Student: The target is a DUF559 domain-containing protein from Mycobacterium, possibly just one domain of it: MTTLARTAFDLARQLAIREAVARLDALKRATPFSIEDVLLIARQHPGARGLRQLRAVLARVDPGAASPKETWLRLLLVDAGFPAPQTQIPVVANYRTVALLDMGWPLFRVAVEYDGDQHRTSRRQYVRDMRRLQELEELGWIIIRVIGEDRPEDIVRKTREALQRRGYRDTYTTHATGRGA

The starting minibinder is: MTRKEEKLLSLYNLIFSGYSREEIIKLFREYFGKQPDEDGTTEEILEKALKYYDKNGNNQSIKFEEFKKEIEK

This is the structural model for those sequences.
Amino acid sequence: MTTLARTAFDLARQLAIREAVARLDALKRATPFSIEDVLLIARQHPGARGLRQLRAVLARVDPGAASPKETWLRLLLVDAGFPAPQTQIPVVANYRTVALLDMGWPLFRVAVEYDGDQHRTSRRQYVRDMRRLQELEELGWIIIRVIGEDRPEDIVRKTREALQRRGYRDTYTTHATGRGA
Amino acid sequence: MTRKEEKLLSLYNLIFSGYSREEIIKLFREYFGKQPDEDGTTEEILEKALKYYDKNGNNQSIKFEEFKKEIEK
Repeated sequence: MTTLARTAFDLARQLAIREAVARLDALKRATPFSIEDVLLIARQHPGARGLRQLRAVLARVDPGAASPKETWLRLLLVDAGFPAPQTQIPVVANYRTVALLDMGWPLFRVAVEYDGDQHRTSRRQYVRDMRRLQELEELGWIIIRVIGEDRPEDIVRKTREALQRRGYRDTYTTHATGRGA
Repeated sequence: MTRKEEKLLSLYNLIFSGYSREEIIKLFREYFGKQPDEDGTTEEILEKALKYYDKNGNNQSIKFEEFKKEIEK
């Protein structure tokens, strides 16, 4: 067992669940630690506080989230009951990578991107971004761009509408509360 | 759109997004394998789409209606 696994064990039990997931995403992205090693520590401390939260946190860790804002967005979508989005999605056309999308569902060609600190956009970058978006649209992608001012319920509504246009059926809506899935 | 057409469209999207054979199977089953298979077509359609993929690849995209015709032969 490593010191990193002990740190993950402590953070996952002590922080609020979304903050814990964001910290473990960042930690695992920066240095490899094993989810199994963290679970082994949990077995060795069966009376420790917060073990139920620990398991919920570990189930949600995805080092493909490149920032706390991407983790927050991914968890918003998961907690809304959508299938877990895939992170860092390559879009390839004509033997080249057109884009690397933050998260989404290739099955439906729907993506959600956090547009956080993009204030450094030059005129060249703006034109490049517009050409990229046009190419993604021509490939059939719906891109939902999210900014910090967006309300969570609006993000979820736009995402559901996009997924439903692409054939997604929400057969599990009745478990959104009170079930503990 | 029928449930069968939704499954076909999803496989079309995966194939022509450049995913590997193994990724297509995984992603399709993660969604459709957890749902009631009311029309009984989930595994049948996956098998037919993989036969298309194995024979034709994904180097040239075709329209969905052409893909659908190929699968339904």

Where do they meet?

Tutor: The binder's first two helices lie against the target's P106, L107 and F108, with the target's R109, Y168 and R169 nearby. The structures here are modeled, so read every effect on binding as a prediction. We compare each mutant with the reference, meaning the best design so far.

Student: Start with the binder's N59L. Good idea or bad idea for predicted binding?

Tutor: Bad idea; predicted binding drops sharply. N59 sits in a loop and rests against the target's Y95. Leucine is similar in size but cannot hydrogen-bond through its side chain, which the loop may need. The mutant has no reliable placement on the target, so that remains a guess.

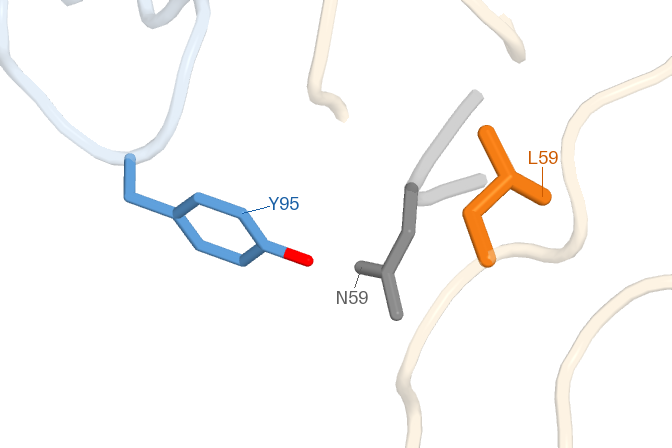
N59L laid onto the reference pose near the target's Y95, with the old side chain gray, the new one orange and target residues blue. Here and below, any dashes link polar atoms that lie close in one sampled model; the description keeps to bonds found in a majority of the models.

Student: How would you classify L27T: enhancing, neutral or detrimental?

Tutor: Detrimental, by prediction. L27, in helix 2, only grazes the target's Q86 and L107, yet with threonine the binding arrangement becomes uncertain. Such light contacts explain little. Threonine branches close to the backbone and suits helices less well, which may matter more.

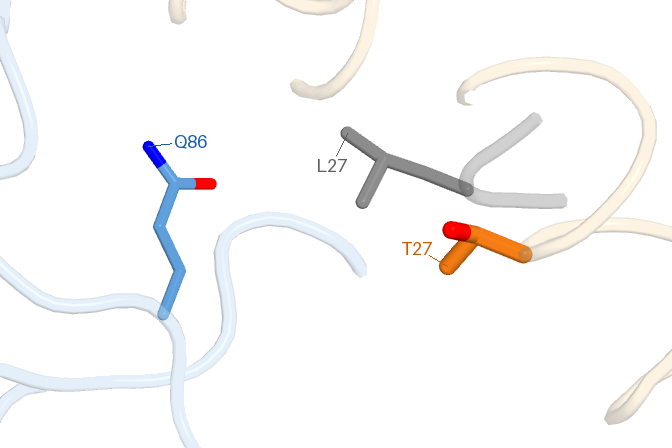
L27T beside the target's Q86.

Student: True or false: M1L with R3K would cost the binder some predicted binding.

Tutor: True, binding is expected to fall. M1, at the chain's tip, has no lasting contact with the target. R3, in helix 1, lies against the target's R169 despite their shared positive charge. Arginines can stack their flat ends, which lysine cannot copy. But the mutant's position is unresolved, and we cannot separate the two mutations.

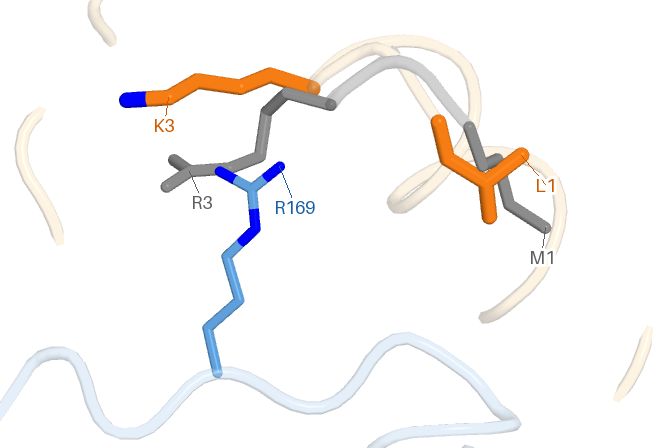
R3K and M1L, shown with the target's R169.

Student: Does Y31R with K34M make a weaker binder in the model?

Tutor: Yes, a much weaker one is predicted. Both are in helix 2, where K34 makes no regular target contact. Y31 nestles against the target's L107, F108 and Y168 and hydrogen-bonds to the backbone of R169. Arginine would bring charge into that largely nonpolar patch, near another positive charge. That could be why no clear complex emerges, though K34M may contribute.

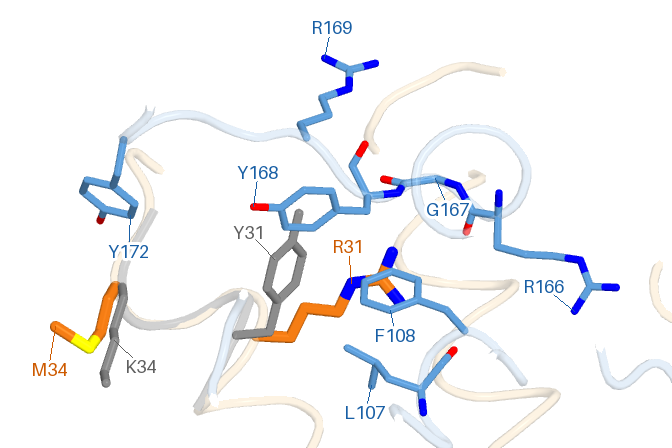
Y31R and K34M laid onto the reference pose, with the target's L107, F108, Y168 and R169 among the residues drawn.

Student: True or false: R3Q would boost predicted affinity.

Tutor: False; predicted affinity goes down. Glutamine removes the like charge beside the target's R169, which sounds helpful, but the binder no longer settles convincingly. I infer that arginine's contact there is worth more than any repulsion costs.

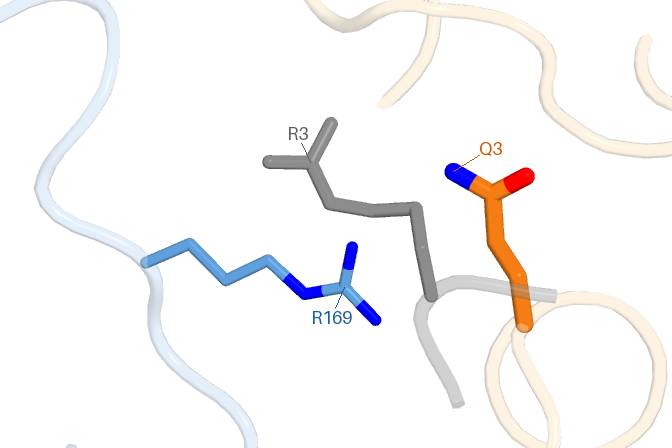
R3Q near the target's R169.

Student: Do R3E and F28I together predict a better or a worse binder?

Tutor: A far worse binder is predicted. Glutamate could in principle pair with the target's R169, but there is no dependable pose to show it. F28, in helix 2, only brushes the target's L107, so its ring may mainly support the binder's own fold. Either mutation could be responsible.

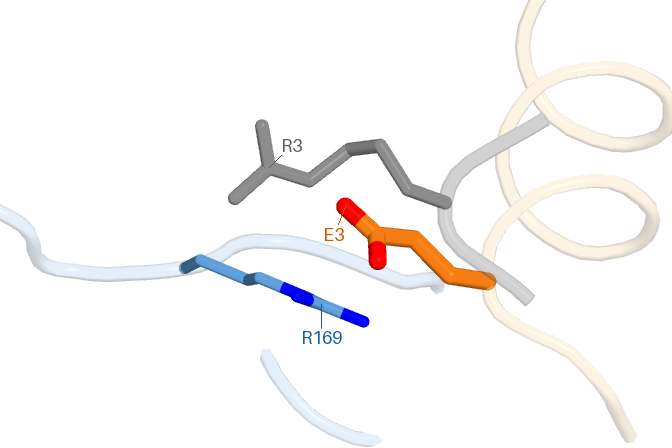
R3E laid onto the reference pose beside the target's R169.

Student: S17D: good idea or bad idea?

Tutor: Good idea; predicted affinity rises. S17, in helix 1, makes only glancing contact with the target's V92. Aspartate forms a salt bridge with the target's R109, and the binder's N13 gains a hydrogen bond to that same arginine. The binder's N59 loses its contact with Y95, but the charge pairing seems to outweigh that. This mutant becomes the reference.

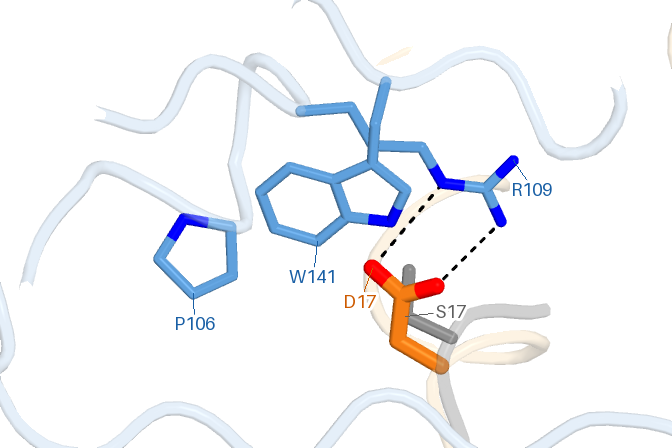
S17D with the target's P106, R109 and W141.

Student: Classify L14I with Y19R: enhancing, neutral or detrimental?

Tutor: Strongly detrimental, as modeled. L14, in helix 1, fits against the target's P106 and L107. Y19, in the following loop, also covers P106 and hydrogen-bonds to the target's Q86. Isoleucine changes the shape of one contact and arginine removes the ring from the other. The complex becomes poorly defined, perhaps because both supports around P106 are disturbed.

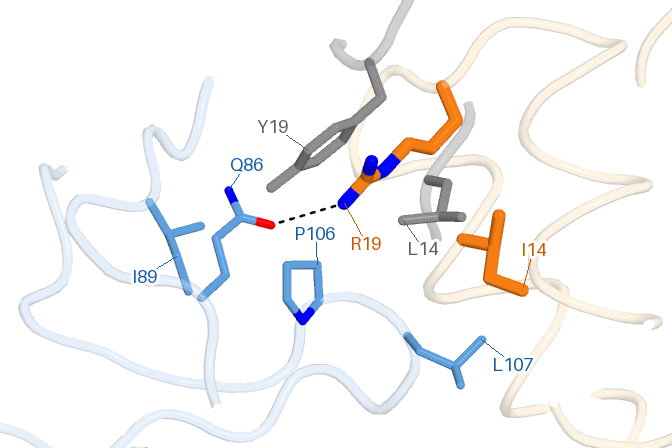
Y19R and L14I with the target's Q86, I89, P106 and L107.

Student: True or false: N13E with Y19M would cost some binding.

Tutor: True, a large loss is predicted. N13, in helix 1, lies along the target's R109 and hydrogen-bonds to both it and the backbone of L107. Glutamate might attract R109, but lacks asparagine's hydrogen-bond donor. Methionine has neither the ring nor the hydroxyl that Y19 offers P106 and Q86. Without a trustworthy pose or separate mutants, I cannot divide the blame.

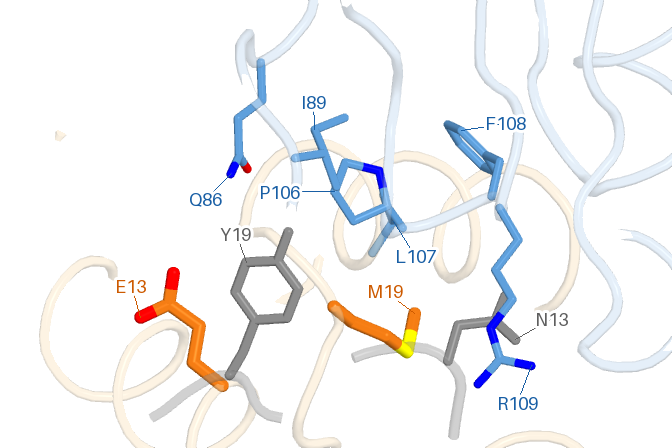
N13E and Y19M laid onto the reference pose, with the target's Q86, P106, L107 and R109 among the residues drawn.

Student: Does L14I with Y19E make the binder weaker?

Tutor: Yes, far weaker in the prediction. The reference's contacts with the target's P106, L107 and Q86 give way to an uncertain arrangement. Positive, neutral and negative replacements for Y19 have all fared badly, suggesting that tyrosine itself matters. Each came with another mutation, however, and L14I could explain both charged cases.

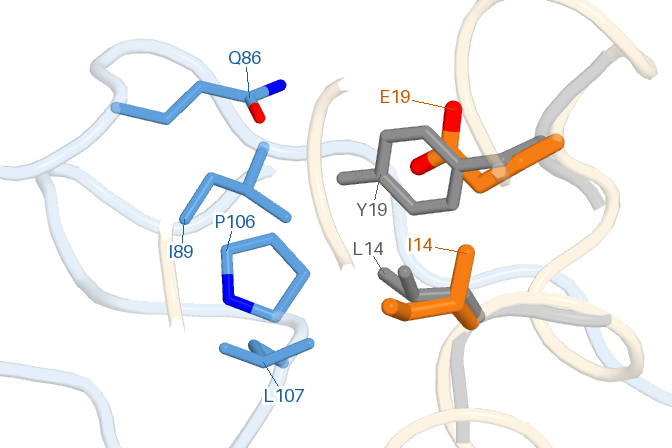
Y19E and L14I laid onto the reference pose near the target's Q86, I89, P106 and L107.

Student: True or false: N13W with L27Q would boost affinity.

Tutor: True, computed affinity goes up. W13 gives up asparagine's hydrogen bonds but still lies against the target's R109, where a broad aromatic ring can suit a positive charge. Q27 lightly touches the target's Q86 and L107, as leucine did, and now P106 too.

Elsewhere, the binder's F16 meets the target's L139, its E38 forms a salt bridge with R169, and its Q60 hydrogen-bonds to the backbone of V92. The credit belongs to the pair, and both join D17 in the new reference.

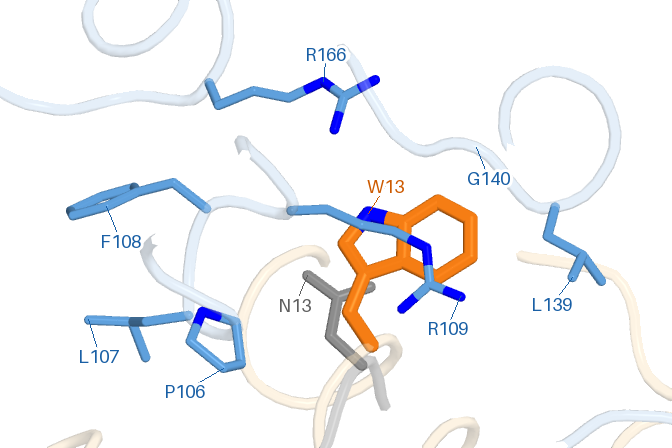
N13W among target residues including L107, R109, L139 and R166.

Student: Does L14Q give a better or a worse binder?

Tutor: A much worse one, by prediction. Leucine fits against both P106 and L107 of the target, whereas glutamine only skims L107. This single mutation suggests that the patch needs a nonpolar partner, since it offers a polar amide little to bond with.

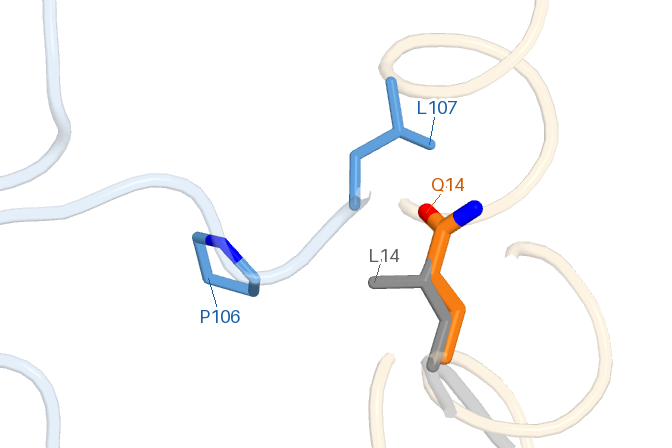
L14Q beside the target's P106 and L107.

Student: R3L with W13N: good idea or bad idea?

Tutor: Bad idea; expected binding falls steeply. In this reference, R3 hydrogen-bonds to the backbone of the target's G167 as well as lying against R169. Leucine cannot make that bond, and asparagine takes the large ring away from the target's R109. With two contact points altered, the binder finds no well-defined position.

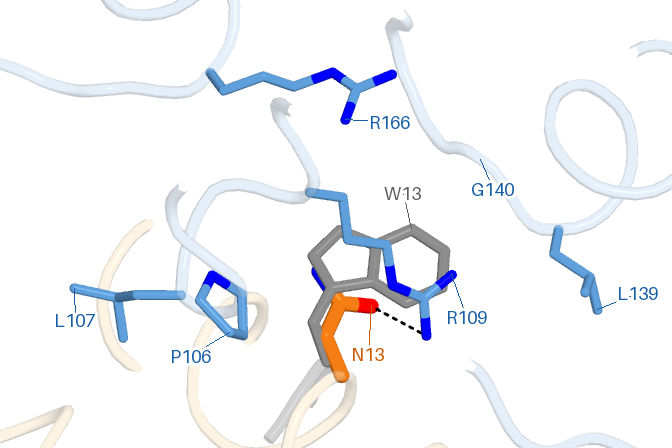
W13N with target residues including L107, R109 and L139.

Student: And R3L alone: enhancing, neutral or detrimental?

Tutor: Detrimental in the model, though less so than the pair. L3 keeps no consistent target contact, so the interactions with G167 and R169 disappear, and the binder's E6 also leaves G167. Arginine seems to hold this end of helix 1 in place. The comparison suggests that W13N added to the previous loss.

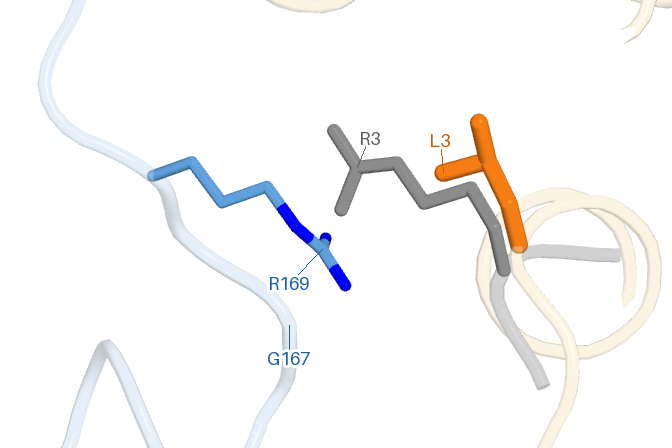
R3L near the target's G167 and R169.

Student: True or false: S10F would cost some binding.

Tutor: True, much of the predicted binding is lost. S10, in helix 1, tucks against the target's L107 and hydrogen-bonds to its backbone. Phenylalanine has no hydroxyl and is probably too bulky for so close an approach, though the mutant's placement is too uncertain to confirm a clash.

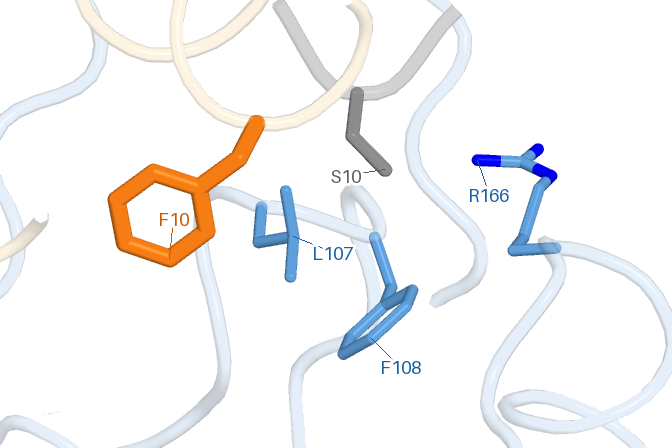
S10F with the target's L107, F108 and R166.

Student: Does R3K with W13N make a weaker binder?

Tutor: Yes, predicted binding is far weaker, and no convincing complex appears. Lysine keeps the charge but may not reproduce arginine's fit against the target's G167 and R169, while the ring beside R109 is gone again. Both mutants restoring N13 fare very badly, which points toward keeping W13, although that reversal never appears alone.

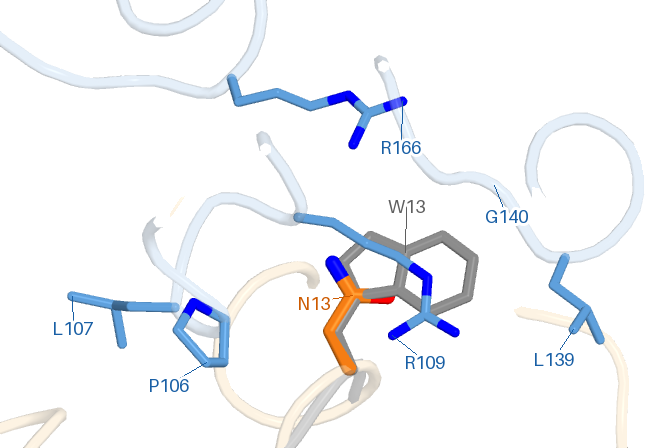
W13N laid onto the reference pose, with target residues including L107, R109 and L139.

Student: True or false: Y31S would boost affinity.

Tutor: False; predicted affinity stays about level. Of tyrosine's contacts with the target's L107, F108, Y168 and R169, serine keeps only F108. Other binder residues appear to compensate: W13 reaches L107, F32 meets F108, and Q35 takes over the hydrogen bond to R169's backbone. Meanwhile, the binder's F16 leaves L139 and its Q60 loses backbone bonds to V92 and N94. The tyrosine is apparently replaceable here, but the reference stays unchanged.

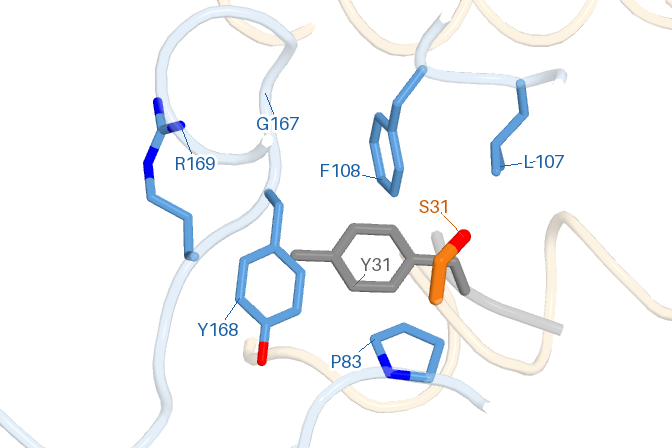
Y31S among target residues including L107, F108, Y168 and R169.

Student: Do L14Y and Q60M together give a better or a worse binder?

Tutor: A far worse binder is expected. Y14 still lies against the target's P106 and L107, but M60, in a loop, loses glutamine's hydrogen bonds to the backbone of the target's V92 and N94. The binder's F16 also leaves L139. The larger ring might shift helix 1, or the missing bonds might release the loop; this pair cannot tell us which.

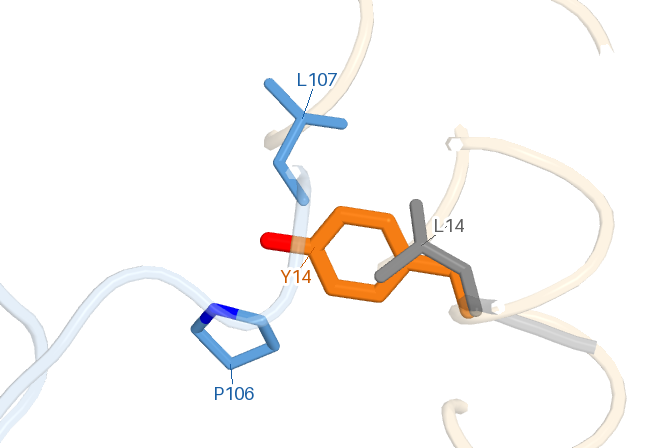
L14Y beside the target's P106 and L107.

Student: So which design comes out best?

Tutor: The one carrying S17D, N13W and L27Q. It is predicted to bind far better than the start, with a confidently modeled interface: MTRKEEKLLSLYWLIFDGYSREEIIKQFREYFGKQPDEDGTTEEILEKALKYYDKNGNNQSIKFEEFKKEIEK

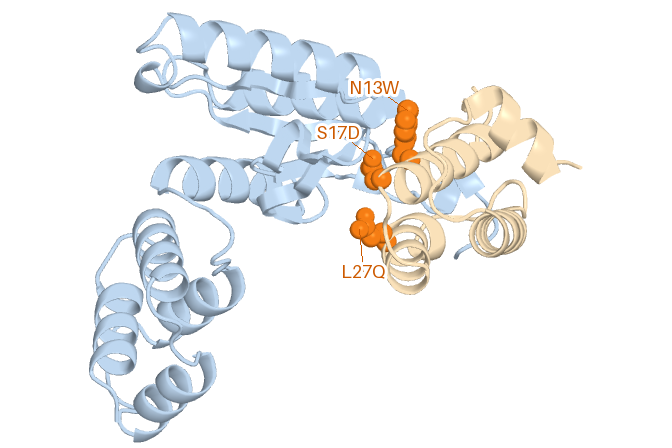
The whole final complex, with the target pale blue, the binder pale orange and side chains that differ from the start as orange spheres.

Student: What does this target want from a binder?

Tutor: The predictions favor nonpolar cover for the target's P106 and L107, supplied by the binder's L14, Y19 and F32, with a small hydrogen-bonding S10 close against L107. They favor an acid at binder position 17 to pair with the target's R109, and tryptophan at 13 beside it, a gain seen together with Q27.

Around the edges, the favored design has R3 against the target's G167 and R169, E38 pairing with R169, F16 on L139, and Q60 bonding to the backbone of V92 and N94. Binder position 31 accepts tyrosine or serine.

The predictions argue against bulk at 10, polar glutamine at 14, threonine at 27, leucine at 59, and replacing R3 merely because it faces a like charge. They also discourage replacing Y19 or Q60, or putting arginine at 31, though those warnings rest only on paired mutations.